Interviewer: The target is a CYTH domain-containing protein from Pseudonocardiaceae.

Target sequence: MAVEIERKFLLGGEPDWSAVRPGSIRRIEFEQVYLRVTEAGEKRIRRRVCDGRVSYEYARLTTARDGVREVEEVEIDGARYDRLMDDRDDSRHVIRKTRTTFPWDDRLYEVDHITDPGSRACWLLEVQVTRPDDAVAIPRFLPVVREVTSEPAYRNAQIALG

Starting binder: MASAAEREARRAIFHEIMVALFQEADRELLSSSAAYRQLHRIAVRIMRNPRNRRAAFRLYRASRRRLRRFIRRLVRRIMRRRRRRRAR

Designer: All structures and outcomes here come from computed predictions, not measurements.

Interviewer: What does M18Q/F22H do to the starting binder?

Designer: Predicted binding is weaker. Both mutations make hydrophobic side chains on the binder's first helix more polar. Neither the start nor the mutant docks convincingly, so contacts cannot tell us why.

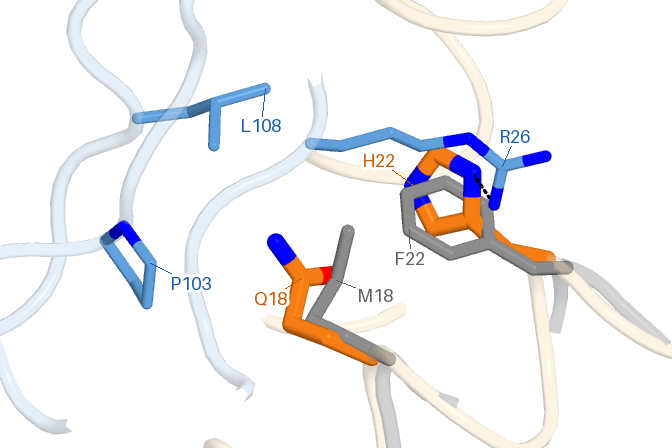
M18Q/F22H near target R26, P103 and L108, with old side chains gray, new ones orange and target residues blue. Throughout, dashed lines are the polar contacts of just the one model drawn; a bond that most other predictions lack is treated as absent in the text.

Interviewer: And F22Y/H40Y?

Designer: That pair is expected to reduce affinity. It puts a tyrosine on each of the first two helices, but the binder's placement stays uncertain.

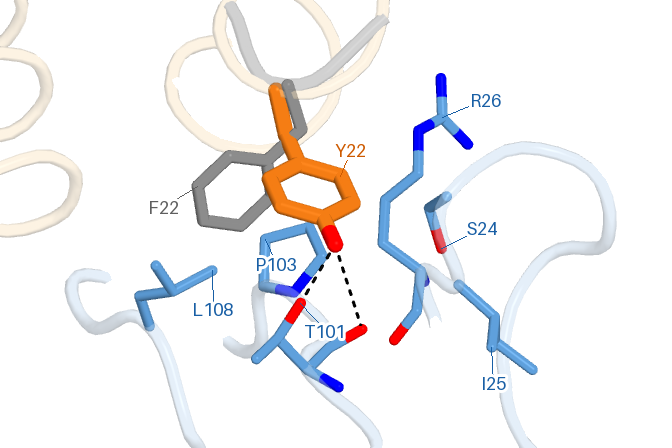
F22Y beside target R26, T101 and P103.

Interviewer: What about R11K/S33E?

Designer: It is computed to be unfavorable. The first helix keeps its positive charge and the second gains an acid, with no trustworthy interface to interpret.

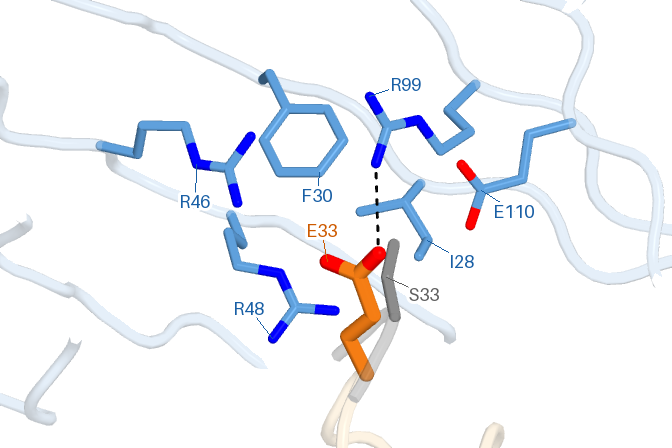
S33E among target F30, R46, R48 and R99.

Interviewer: How does A12G/V19A fare?

Designer: It is predicted to diminish binding. Both first-helix side chains shrink, and glycine can loosen a helix, though without a reliable pose that is conjecture.

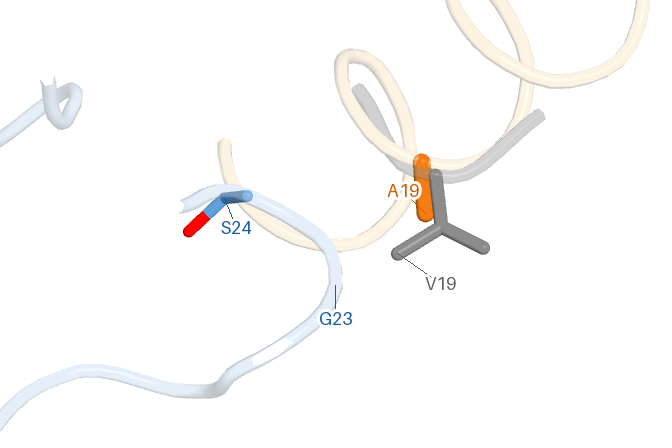
V19A near target G23 and S24.

Interviewer: And F22R/Y36Q?

Designer: This is predicted to destabilize the complex. Aromatic rings on the first and second helices give way to flexible polar chains. The docking remains unresolved, and the start is still the incumbent.

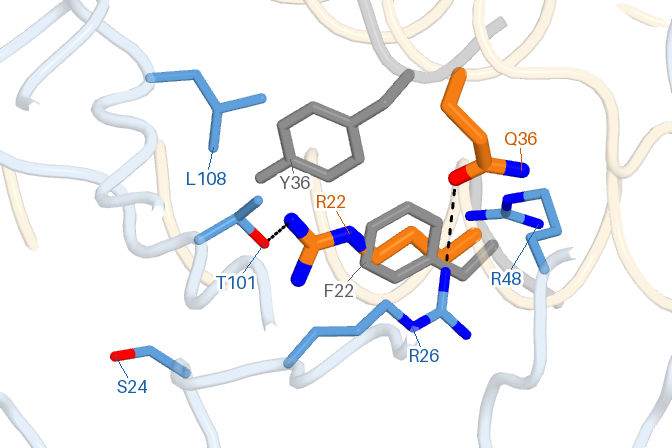
F22R/Y36Q with target R26, R48 and T101.

Interviewer: What happens with R11K/F22M?

Designer: It is expected to enhance affinity, and becomes the incumbent. A credible pose now emerges: binder K11 forms a salt bridge with target D105, and M22 rests against target T101 and P103. Methionine is hydrophobic but flexible, so it may fit there better than a rigid ring. R11K also appeared in a losing mutant, but with a different partner, so neither mutation can take sole credit.

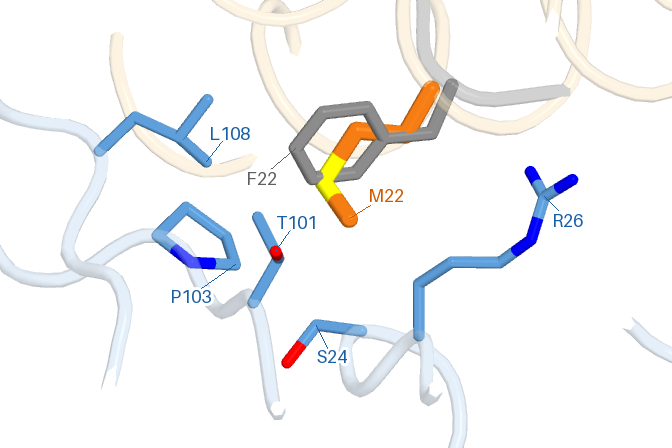
F22M beside target R26, T101 and P103.

Interviewer: From there, what does R10I/R37E do?

Designer: Predicted binding is weaker. In the incumbent, binder R10 pairs with target D106, while R37, on the second helix, pairs with target E4 and lies against Q128. The mutant has no dependable pose. Removing one positive charge and reversing another opposite acidic residues plausibly costs that attraction.

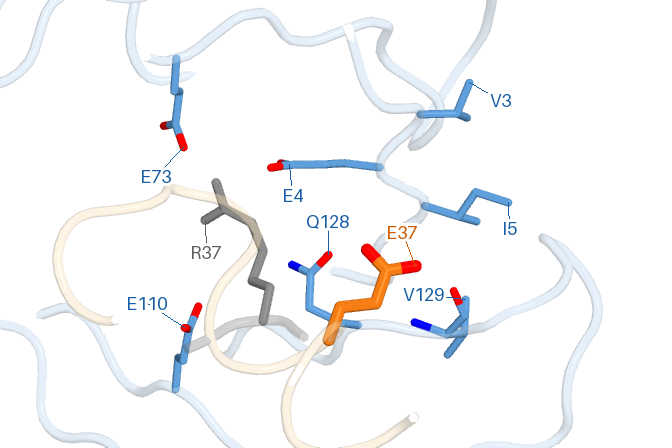
R37E near target E4, E73, E110 and Q128.

Interviewer: And A34S/H40Y?

Designer: It is predicted to boost binding greatly, and both mutations are carried forward. On the second helix, A34 only grazed target E73, whereas serine hydrogen-bonds to it. Binder H40 touched target R107 and bonded to the backbone of D106. Tyrosine spreads across target R107, L108, Q128, V129 and T130, and bonds to the Q128 backbone. Binder R37 also gains a salt bridge with target E6.

The larger ring seems well suited to this patch, although the mutations are not separated, and H40Y lost earlier when paired with F22Y.

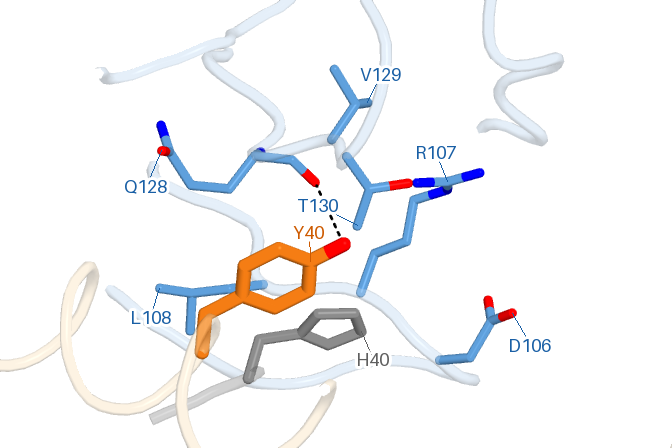
H40Y with target R107, L108, Q128, V129 and T130.

Interviewer: What is the outcome for F14K/M18I?

Designer: It is expected to reduce affinity sharply. On the first helix, F14 lay against target D106 and R107, while lysine keeps only D106. Isoleucine retains M18's contact with target P103 and adds D106. The binder shifts, losing the salt bridges from its K11 to target D105 and from its D26 to target R26. Perhaps branched isoleucine fits poorly, but the lysine could equally be responsible.

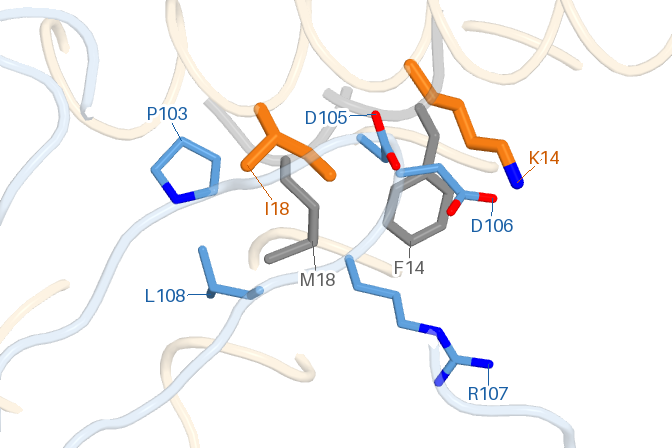
F14K/M18I beside target P103, D106 and R107.

Interviewer: How about S31Q/Y36M?

Designer: That is computed to be unfavorable, so the incumbent stays. In the binder's connecting loop, S31 hydrogen-bonded to target R48, S55 and E75. Glutamine keeps the R48 bond and leans on R53. Binder Y36 covered target R26, I28 and T101, and methionine trades I28 for L108. Binder Y40 also loses target V129 and T130, suggesting that the second helix sits less snugly.

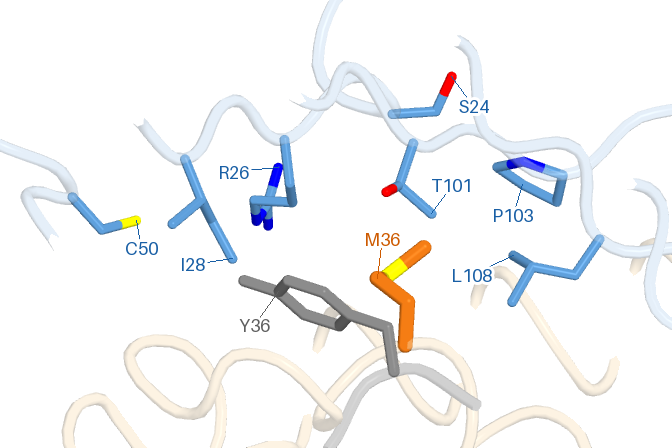
Y36M with target R26, I28, T101 and L108.

Interviewer: And F14G/L29G?

Designer: It is predicted to stabilize the complex, and becomes the incumbent. The glycines give up most of F14's contact with target D106 and R107 and of loop residue L29's contact with target R53. Binder K11 loses its salt bridge too. In exchange, binder H15 hydrogen-bonds to the target's D105 backbone and M18 reaches target L108. Removing bulk may let the first helix settle more comfortably.

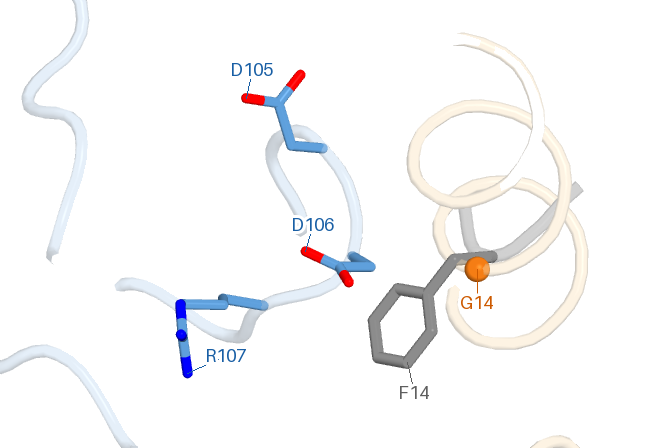
F14G near target D105, D106 and R107.

Interviewer: What does S34A/R37A do?

Designer: It is predicted to diminish binding. Binder residue 34 still bonds to target E73, now through its backbone. R37, however, formed salt bridges with target E4, E6, E110 and E126, and alanine merely touches E4. Leaving that acidic cluster without its positive partner is the likelier cause, though both positions change.

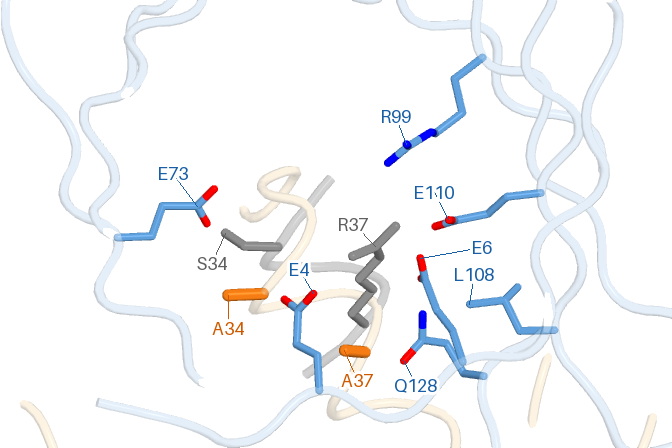
S34A/R37A facing target E4, E6, E73 and E110.

Interviewer: And D26N/R48L?

Designer: Predicted binding is essentially unchanged, and neither mutation is kept. At binder position 26, on the first helix, asparagine replaces the salt bridge to target R26 with hydrogen bonds to that arginine and to the target's G23 and I25 backbone. The binder's R48 only brushed target T130, and leucine makes no lasting contact. The pose moves, and new first-helix contacts may offset binder R37's lost bridges to target E4 and E6.

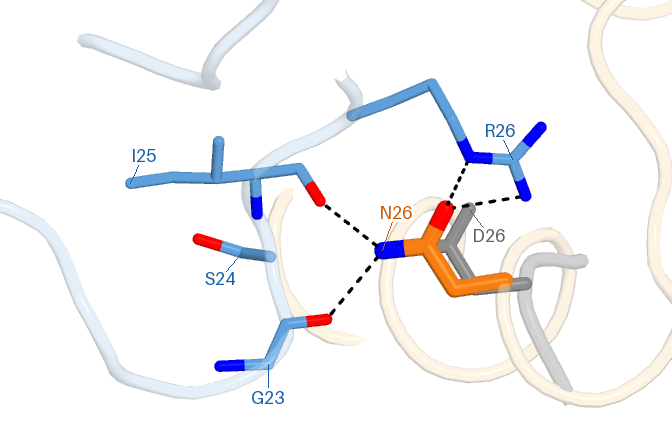
D26N with target G23, I25 and R26.

Interviewer: What about E16T/A20E/S31F?

Designer: Predicted binding is stronger, and all three join the incumbent. Binder positions 16 and 20, on the first helix, make no persistent target contact before or after. In the loop, S31 touched target C50 and bonded through its backbone to target R48, whereas phenylalanine lies against C50 and R53. An aromatic face suits both sulfur and arginine, making F31 a plausible contributor, though the other mutations could act indirectly. Binder H15 also gains contact with target W104.

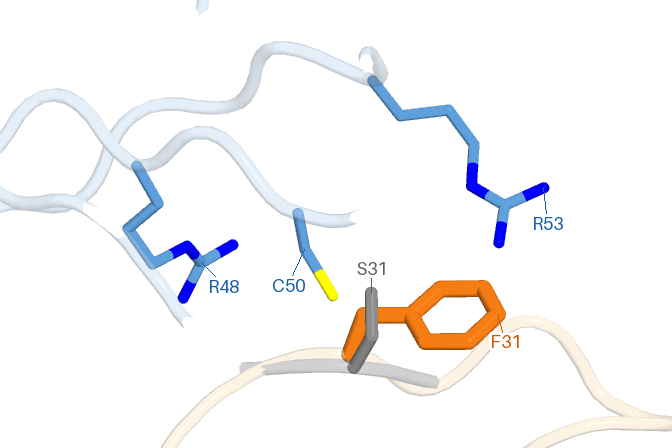
S31F beside target R48, C50 and R53.

Interviewer: How does M1G/Q38A fare?

Designer: It is computed to be about neutral, so the incumbent stands. Neither the binder's first residue nor position 38 on the second helix engages the target, before or after.

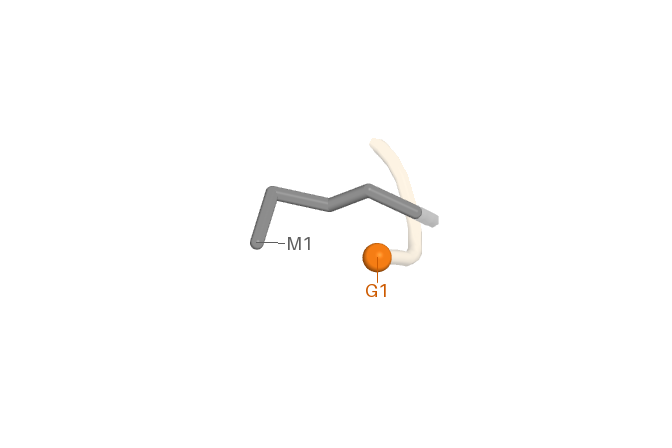
M1G, with no target residue close enough to draw.

Interviewer: And G14F/D26S?

Designer: It is predicted to destabilize the complex substantially. The restored phenylalanine regains target D106 and R107, and binder K11 recovers its salt bridge, but binder H15 loses its hold on target W104 and D105. Serine at 26 scarcely reaches target R26, where aspartate made a salt bridge. Crowding at 14 would fit the earlier gain with glycine, but the lost bridge may matter too.

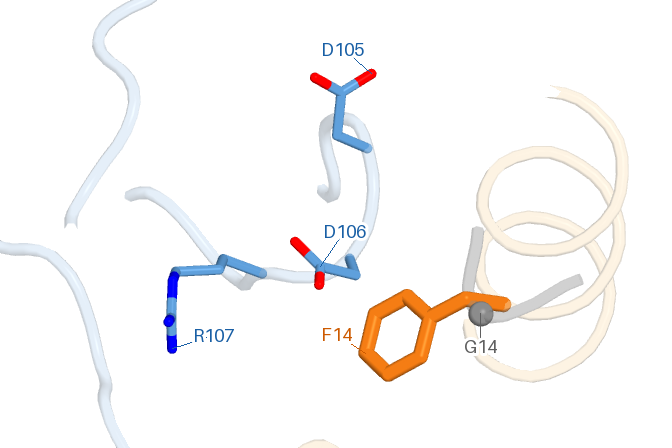
G14F beside target D105, D106 and R107.

Interviewer: Which design is best overall?

Designer: The incumbent, which carries R11K/F14G/E16T/A20E/F22M/L29G/S31F/A34S/H40Y. Its predicted binding is far stronger than the start's, and its interface is modelled with confidence.

Final binder: MASAAEREARKAIGHTIMVELMQEADREGLFSSSAYRQLYRIAVRIMRNPRNRRAAFRLYRASRRRLRRFIRRLVRRIMRRRRRRRAR

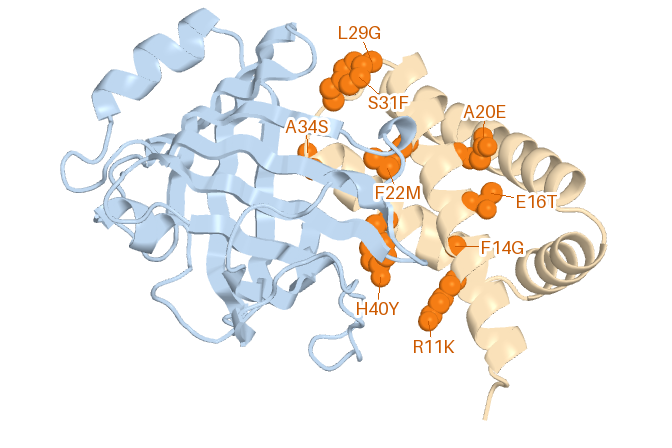
The whole final complex, with the target pale blue, the binder pale orange and side chains that differ from the start as orange spheres.

Interviewer: What does this target want from a binder?

Designer: On the second helix, the predictions favor arginine at 37 for the target's acidic E4, E6, E110 and E126. They favor tyrosine at 40 across target R107, L108 and Q128 to T130, and another at 36 against target R26 and T101. Serines at 33 and 34 supply hydrogen bonds to target R99 and E73.

On the first helix, they favor flexible methionines at 18 and 22 around target P103, lysine at 11 and histidine at 15 by target D105, and glycine at 14. Position 26 seems to need a group that can bond to target R26, such as aspartate or asparagine. In the loop, glycine at 29 accompanies an aromatic ring at 31 against target C50 and R53.

The predictions argue against removing or reversing the charge at 37, and against bulk at 14 or polar replacements at 22. Since these mutations all came in combinations, each single-position preference remains an inference.